# Ranking minibinder variants against a DUF5615 domain-containing protein

The starting design is a 94-residue minibinder that lays its fourth helix across a mostly helical face of the target, with its third helix alongside. The target is a DUF5615 domain-containing protein from the DPANN group, or possibly one domain of it.

Target sequence: MSPSEFLLDENIPKSVKQFIESAGFKVKYMPKGVMNSKAASLARETASVFVSRDSDFLNTSRFPPKQFSGMIIFAIHPPKPEKLVRTLSLFLSEVNEFEGRLFVIGEEGFEIIEG

Starting binder: MTYKEVKDVAPFLGKKGEERLELFYYFVTLFEKFYKHYKDKDDEDAKYLKIDFFEFLLNKIKNEFTPRYGFNKKEIAEVLKAFLKLVEIIIKRN

Predicted starting complex, target first:
Amino acid sequence: MSPSEFLLDENIPKSVKQFIESAGFKVKYMPKGVMNSKAASLARETASVFVSRDSDFLNTSRFPPKQFSGMIIFAIHPPKPEKLVRTLSLFLSEVNEFEGRLFVIGEEGFEIIEG
Amino acid sequence: MTYKEVKDVAPFLGKKGEERLELFYYFVTLFEKFYKHYKDKDDEDAKYLKIDFFEFLLNKIKNEFTPRYGFNKKEIAEVLKAFLKLVEIIIKRN
């Protein structure tokens, strides 16, 4: 078993972190106040699955998915905690492998962007 | 809940070695740990966590056993039925 470790952007609700922990994964928050380029570097250096709400990470020229151990970006507006938990729970029930992929989680499902 | 108790409810998972039963036992232990921690929590976050986590486990079991072990629809239904029986036991104990 090779469980992924998750690294959450600072604005991800606590209930999302709690869900990920309950599902059997290690999870931490990104340090507060880091810029997106530093957040990306930390996610790459720690081989973590990076979770964020920031659409900047959808720019695959700037943040090539193949350089990451997985990126999960919520495209849910407004980002209500219960909706983020619900959509993530469905996503995690279906997806086991994150390496090198960008996942965009919306209201009705998710898309996979490989690079 | 013990491995033996899980095996007694779902012995068919141990017929081809212990791997399937061990994975099933793992999911049962995830539910038991979650239930013990969250059963008395009533805040808004806990309410949705309880519902979503239970559905996550059901879906995860279905999605892991179907492609990984080649279980057909009838066999998945038996696994889920066994899981629900164990959930009921855990709830009654706690």
């Amino acid at each position: 078993m090779s469980p992924s470790e998750f690294l959450l952007d600072e604005n991800i609700p606590k209930s999302v972190k709690q869900f990920i922990e309950s599902a059997g994964f290690k999870v931490k928050y990104m340090p507060k106040g880091v810029m997106n380029s530093k957040a990306a570097s930390l996610a790459r250096e720690t081989a973590s699955v990076f979770v964020s709400r920031d659409s900047d990470f959808l720019n695959t020229s700037r943040f090539p998915p193949k350089q990451f151990s997985g990126m999960i970006i919520f495209a849910i507006h407004p980002p209500k905690p219960e909706k983020l938990v619900r959509t993530l729970s469905l996503f995690l029930s279906e997806v086991n492998e994150f390496e090198g992929r960008l996942f965009v989680i919306g209201e009705e499902g998710f898309e996979i962007i490989e690079g | 809940m013990t491995y033996k108790e899980v095996k007694d409810v779902a012995p068919f998972l141990g017929k081809k070695g212990e791997e399937r039963l061990e994975l099933f036992y793992y999911f049962v232990t995830l539910f038991e740990k979650f239930y013990k921690h969250y059963k008395d929590k009533d805040d808004e976050d806990a309410k949705y966590l309880k519902i979503d986590f239970f559905e996550f486990l059901l879906n995860k079991i279905k999605n892991e056993f179907t492609p990984r072990y080649g279980f057909n629809k009838k066999e998945i239904a038996e696994v889920l039925k066994a899981f629900l029986k164990l959930v009921e036991i855990i709830i009654k104990r706690n």

All structures and effects on binding here are computed predictions, not measurements. Each round makes replacements in the template, meaning the best binder so far, so a replaced residue is always the binder's.

## Round 1

The variant has lysine in place of Leu30, leucine in place of Tyr48 and isoleucine in place of Val87. Leu30 touches target Ala23, Tyr48 touches target Glu82, and Val87 has no stable contact. The combination is predicted to hinder binding greatly. Leu48 still meets target Glu82, but Lys30 only grazes the surface, so lost nonpolar packing may contribute.

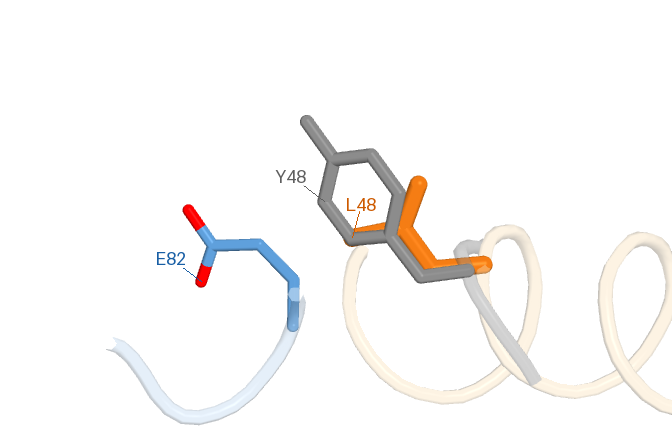
Leucine (orange) in place of Tyr48 (gray), with target Glu82 in blue. In every panel, a dashed line is a polar contact in that particular model; the text goes by what most predictions agree on, which may be fewer bonds.

## Round 2

Phenylalanine goes in place of Asp52, which touches target Val85 and salt-bridges Arg86. Valine goes in place of Phe56, which sits among target Phe19, Ala23, Ser89, Leu92 and Ser93. The modelled interaction is much weakened. No reliable pose emerges; valine may be too short for that patch.

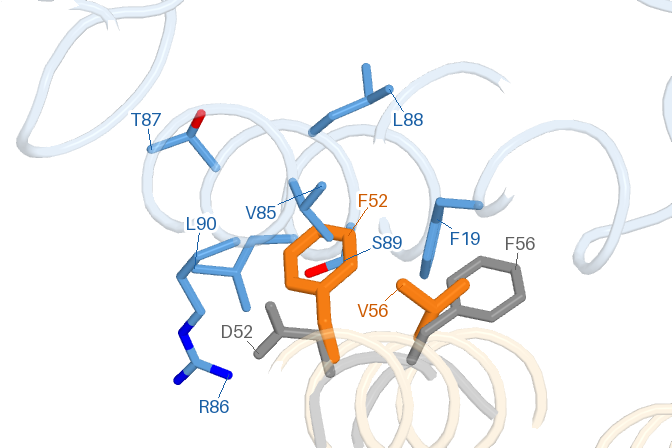
Val56 and Phe52 replacements overlaid on the template's pose, near target Phe19, Val85 and Arg86.

## Round 3

Asparagine in place of Tyr48 accompanies serine in place of Leu49, changing the partners of target Glu82 and of target Gln18 and Phe19, respectively. Predicted affinity drops sharply relative to the template. The binder's placement becomes uncertain, perhaps because both replacements remove hydrophobic surface.

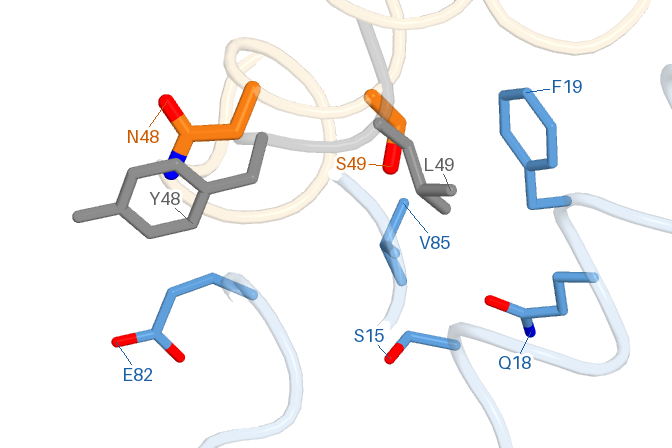
Asn48 and Ser49 replacements with target Gln18, Phe19 and Glu82.

## Round 4

Lysine stands in place of Tyr48, beside target Glu82, and asparagine in place of Phe56, beside target Phe19 and Leu92. This variant is expected to fall far short of the template. Its pose is unresolved, and polar side chains plausibly substitute poorly for the rings.

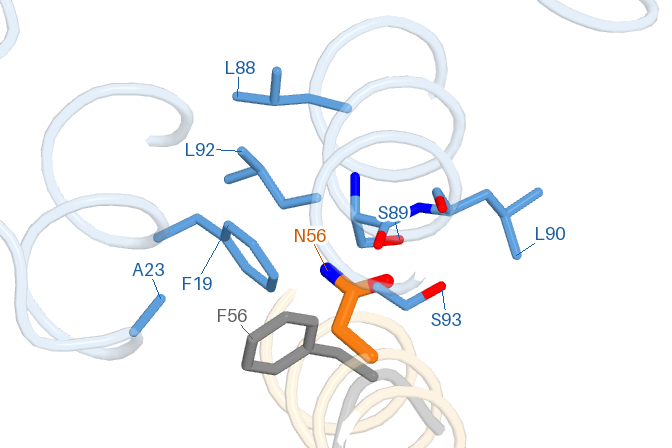
Asparagine in place of Phe56, overlaid on the template's pose, near target Phe19 and Leu92.

## Round 5

This round puts tyrosine in place of Phe34, methionine in place of Tyr48 and histidine in place of Glu55. The originals meet target Ser22, Glu82 and Arg86, respectively. The set is predicted to hinder binding severely. Tyr34 adds contact with target Phe19, but Met48 hardly reaches the target and position 55 loses its salt bridge. Binder Leu49, Asp52 and Lys60 also lose contacts, apparently outweighing new packing on target Gln18.

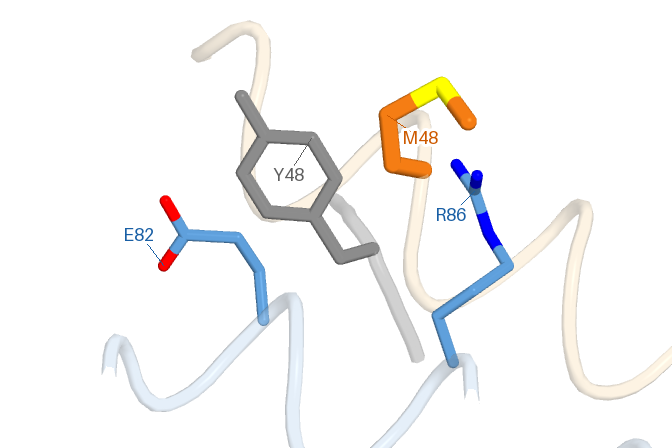
Methionine in place of Tyr48, with target Glu82 and Arg86.

## Round 6

The only replacement is histidine in place of Leu30, which rests on target Ala23. The computed interaction is much weaker. There is no dependable pose to inspect, but a polar ring probably suits alanine's methyl group less well than leucine does.

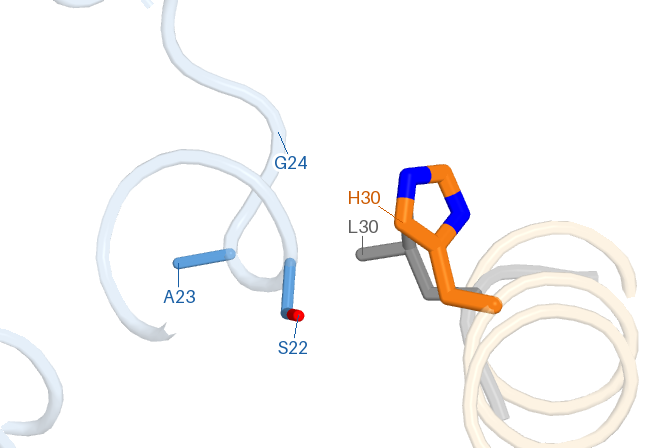
Histidine in place of Leu30, with target Ser22, Ala23 and Gly24.

## Round 7

Tryptophan in place of Leu30 comes with tyrosine in place of Asn59 and threonine in place of Asn63. Leu30 touches target Ala23, Asn59 grazes target Leu90 and Ser93, and Asn63 hydrogen-bonds to that serine's backbone. Predicted affinity decreases greatly. With no trustworthy pose, the cause cannot be assigned.

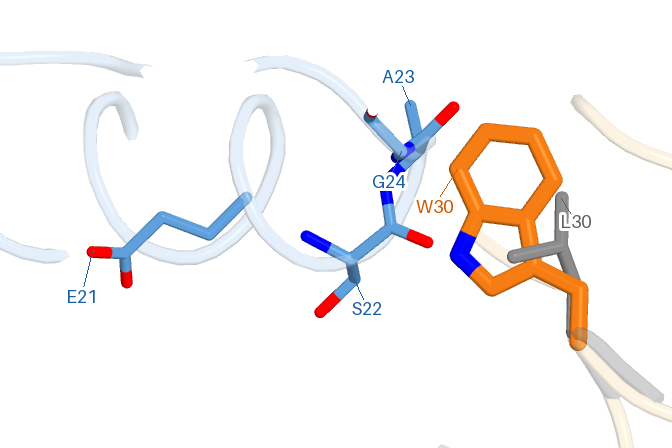
Tryptophan in place of Leu30, overlaid on the template's pose, near target Ser22 and Ala23.

## Round 8

With tyrosine in place of Leu30, again facing target Ala23, the variant is expected to bind far less well than the template. Its docking is uncertain. Together with histidine, this suggests that rings fit poorly here.

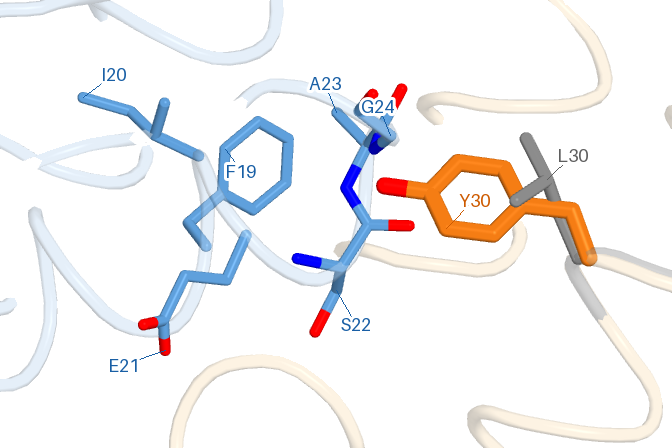
Tyrosine in place of Leu30, overlaid on the template's pose, near target Ala23 and Gly24.

## Round 9

Leucine goes in place of Phe56, whose ring spans the patch between target Phe19 and Leu92. This alone is predicted to hinder binding greatly. No convincing pose remains. Hydrophobicity seems insufficient without the ring's size or flat shape.

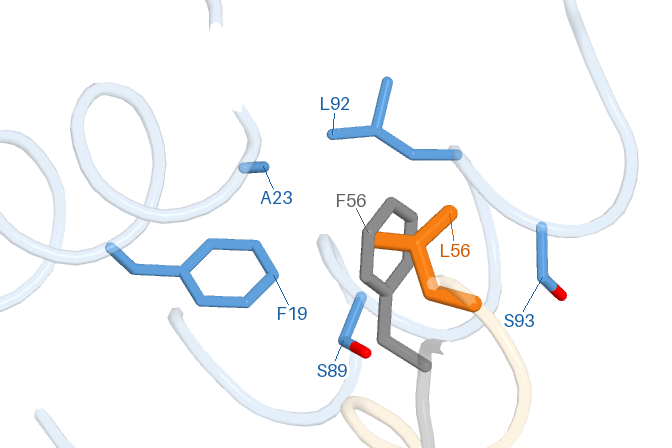
Leucine in place of Phe56, with target Phe19, Ala23 and Leu92.

## Round 10

The variant carries asparagine in place of Leu30, arginine in place of Tyr48 and glutamine in place of Phe56, altering contacts with target Ala23, Glu82 and the Phe19 patch. The modelled interaction is greatly weakened. The pose is unclear, and any attraction between arginine and target Glu82 presumably cannot repay the lost packing.

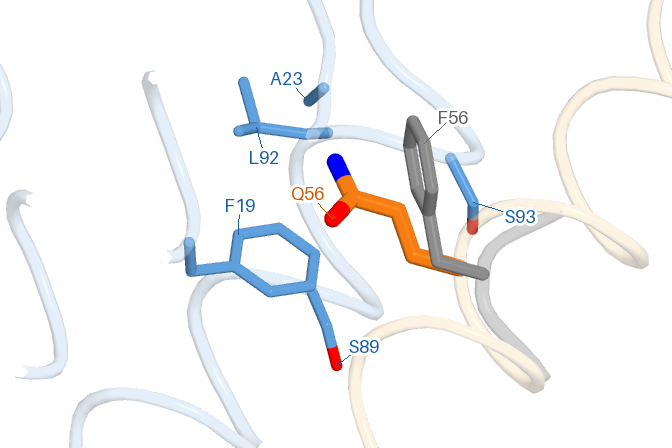
Glutamine in place of Phe56, overlaid on the template's pose, near target Phe19 and Leu92.

## Round 11

Asparagine goes in place of Asp45, arginine in place of Tyr48 and aspartate in place of Leu49. Between them, the originals cover target Ser15, Glu82, Gln18 and Phe19. Computed affinity falls steeply. No placement is reliable, though a carboxylate against target Phe19 would likely be costly.

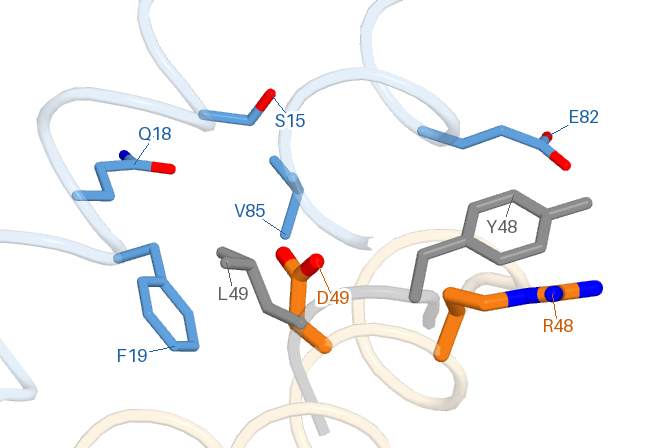
Arg48 and Asp49 replacements overlaid on the template's pose, near target Gln18, Phe19 and Glu82.

## Round 12

Asparagine in place of Asp45, by target Ser15, pairs with serine in place of Leu49, by target Gln18 and Phe19. The variant is expected to fall short of the template. Neither new residue holds a contact, and binder Phe34 leaves target Ser22, suggesting that this side of the interface loosens.

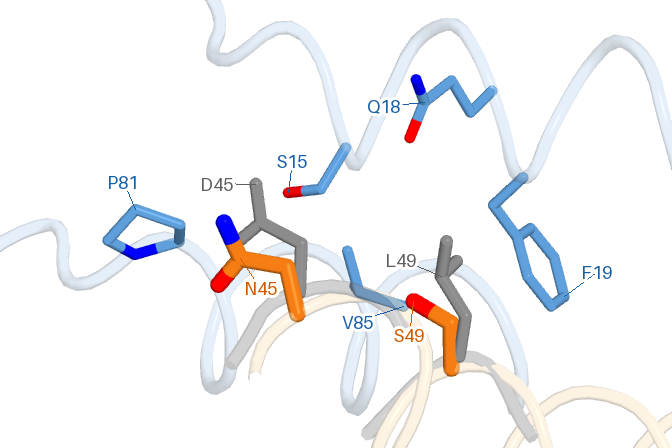
Ser49 and Asn45 replacements with target Ser15, Gln18 and Phe19.

## Round 13

Leucine goes in place of Asp52, the salt-bridge partner of target Arg86, and glutamine in place of Phe53, which touches target Phe19 and Ser22. The pair is predicted to help binding, and this variant becomes the template. Leu52 lies against target Phe19, Val85 and Arg86, while Gln53 hydrogen-bonds to the backbone of target Ser22. Either gain could offset the lost salt bridge.

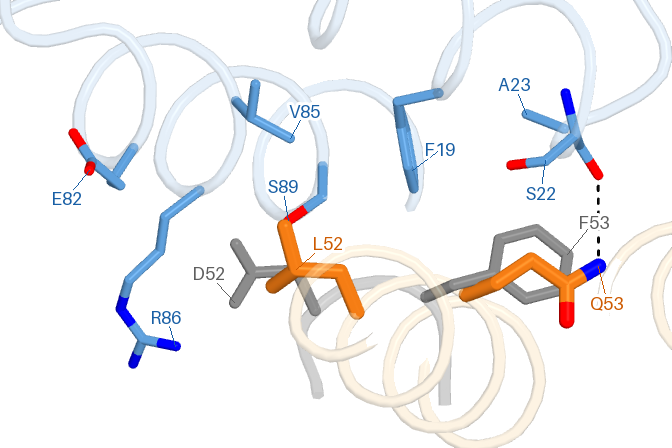
Leu52 and Gln53 replacements with target Phe19, Ser22, Val85 and Arg86.

## Round 14

Lysine goes in place of Pro67, which has no lasting target contact. The modelled interaction is strengthened, and the replacement is kept. Lys67 hydrogen-bonds to the backbone of target Glu94. Removing proline may also steady the fourth helix.

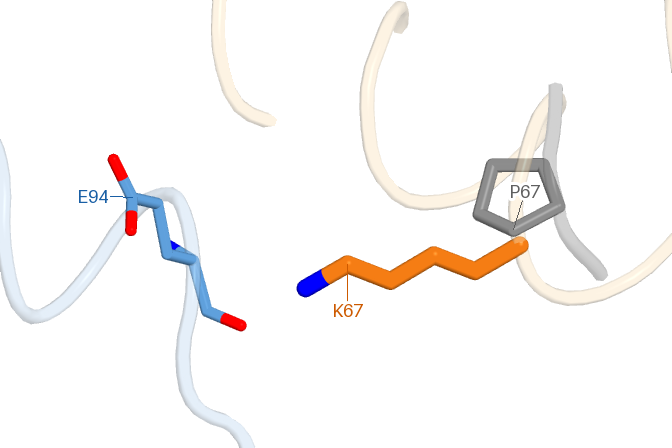
Lysine in place of Pro67, with target Glu94.

## Round 15

Phenylalanine in place of Tyr35 and glutamate in place of Lys47 change positions without stable target contacts. Phenylalanine also returns in place of Gln53, the partner of target Ser22. Predicted affinity increases, and all three enter the template.

Phe53 covers target Phe19, Ser22 and Ala23, while positions 35 and 47 stay uninvolved. Binder Asp45 and Tyr48 engage target Ser15, the tyrosine with a hydrogen bond, although Leu52 loses target Phe19 and Ser89. The restored ring is a plausible contributor, but its effect is not isolated.

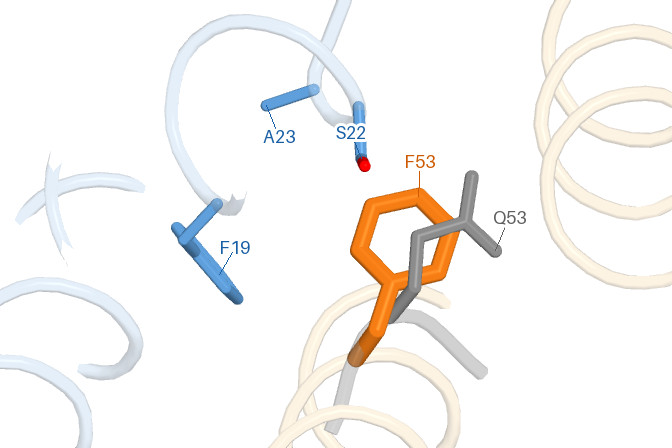
Phenylalanine in place of Gln53, with target Phe19, Ser22 and Ala23.

## Round 16

Aspartate goes in place of Tyr48, now against target Ser15, Pro81, Glu82 and Val85. Arginine goes in place of Lys60, which hydrogen-bonds to target Asn96 and the Leu92 backbone. The variant is expected to trail the template badly. Asp48 disengages, possibly repelled by target Glu82, and Arg60 merely brushes the surface without lysine's hydrogen bonds.

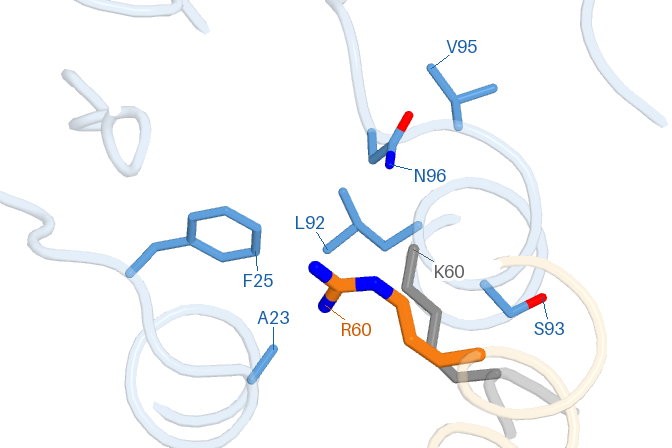
Arginine in place of Lys60, with target Leu92, Ser93 and Asn96.

## Round 17

Leucine in place of Tyr48 now comes alone, removing the ring between target Ser15 and Val85. It is predicted to hinder binding. Leu48 retains only target Glu82, and binder Asp45 loses target Ser15. Leucine seems too small to bridge these target helices.

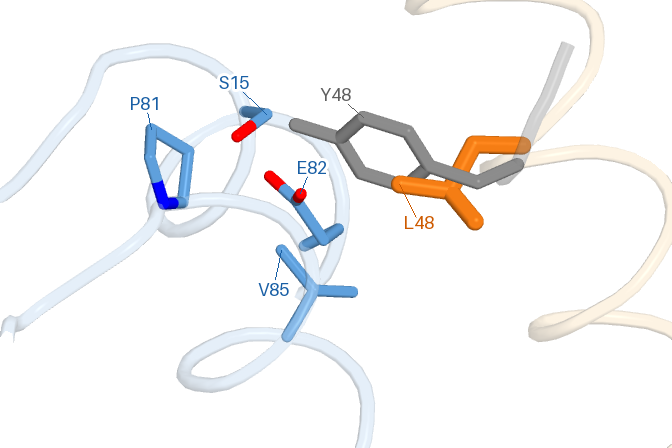
Leucine in place of Tyr48, with target Ser15, Pro81, Glu82 and Val85.

## Round 18

Phenylalanine goes in place of Leu49, which rests on target Gln18 and Phe19. The computed interaction is weakened. Phe49 keeps those contacts and adds target Val85, but binder Asp45 and Tyr48 lose target Ser15. The larger side chain may displace its neighbours.

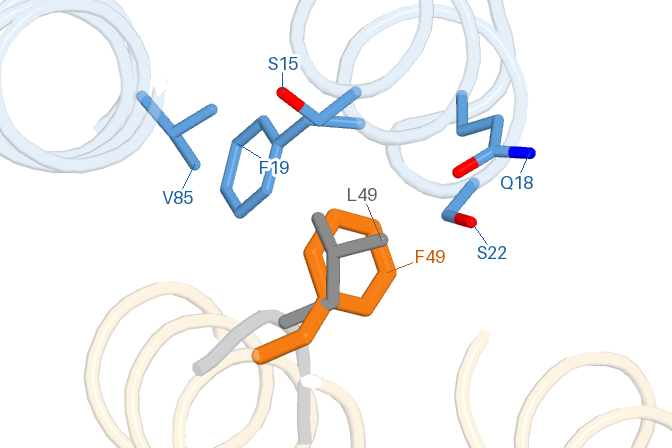
Phenylalanine in place of Leu49, with target Ser15, Gln18, Phe19 and Val85.

## Round 19

Phenylalanine goes in place of Tyr48, which hydrogen-bonds to target Ser15, and tyrosine in place of Leu52, which touches target Val85 and Arg86. Predicted affinity is roughly maintained, and the template stays. Phe48 preserves the packing without the hydrogen bond, while Tyr52 adds one to target Glu82. Either the hydroxyl at 48 matters little or the two changes compensate.

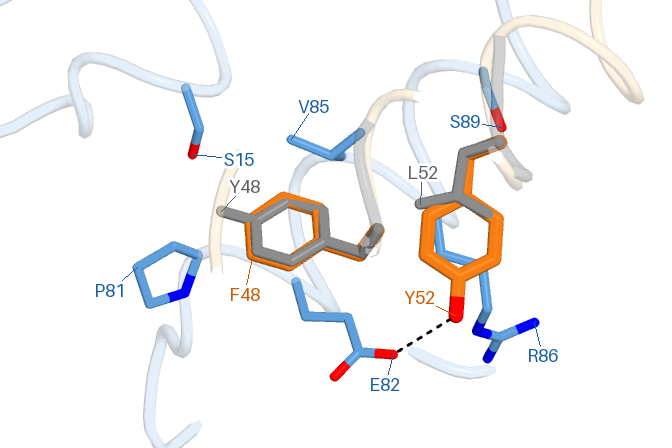
Phe48 and Tyr52 replacements with target Ser15, Glu82, Val85 and Arg86.

## The best design and what the target wants

The round 15 variant ranks highest, with predicted binding far better than the start. It differs by Phe35, Glu47, Leu52 and Lys67.

Final binder: MTYKEVKDVAPFLGKKGEERLELFYYFVTLFEKFFKHYKDKDDEDAEYLKILFFEFLLNKIKNEFTKRYGFNKKEIAEVLKAFLKLVEIIIKRN

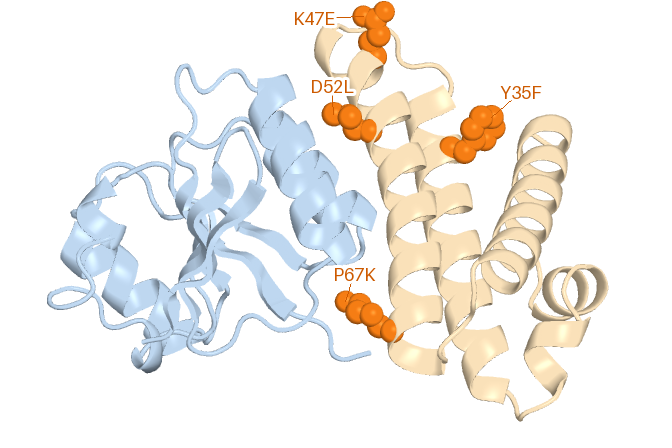
The final complex, with the target pale blue, the binder pale orange and side chains that differ from the start as orange spheres.

The predictions favor a hydrophobic stripe along the binder's fourth helix. Phe56 spans target Phe19, Ala23 and Leu92, with Phe53 and a moderately sized Leu49 also against target Phe19. Position 48 does best with an aromatic ring reaching from target Ser15 to Val85. Position 52 suits leucine over target Val85 and Arg86, with tyrosine tolerated alongside Phe48. On the third helix, Leu30 and Phe34 cover target Ala23 and Ser22.

Polar residues hold the far end in the model. Binder Lys60, Asn63 and Lys67 hydrogen-bond to the target backbone from Leu92 to Glu94, and binder Lys60 and Glu64 to target Asn96.

Among single replacements, the predictions argue against histidine or tyrosine at binder position 30, leucine at 48 or 56, and phenylalanine at 49. Small polar or charged residues at 30, 48, 49 and 56, and arginine at 60, also look unfavorable, though that evidence comes only from combined replacements.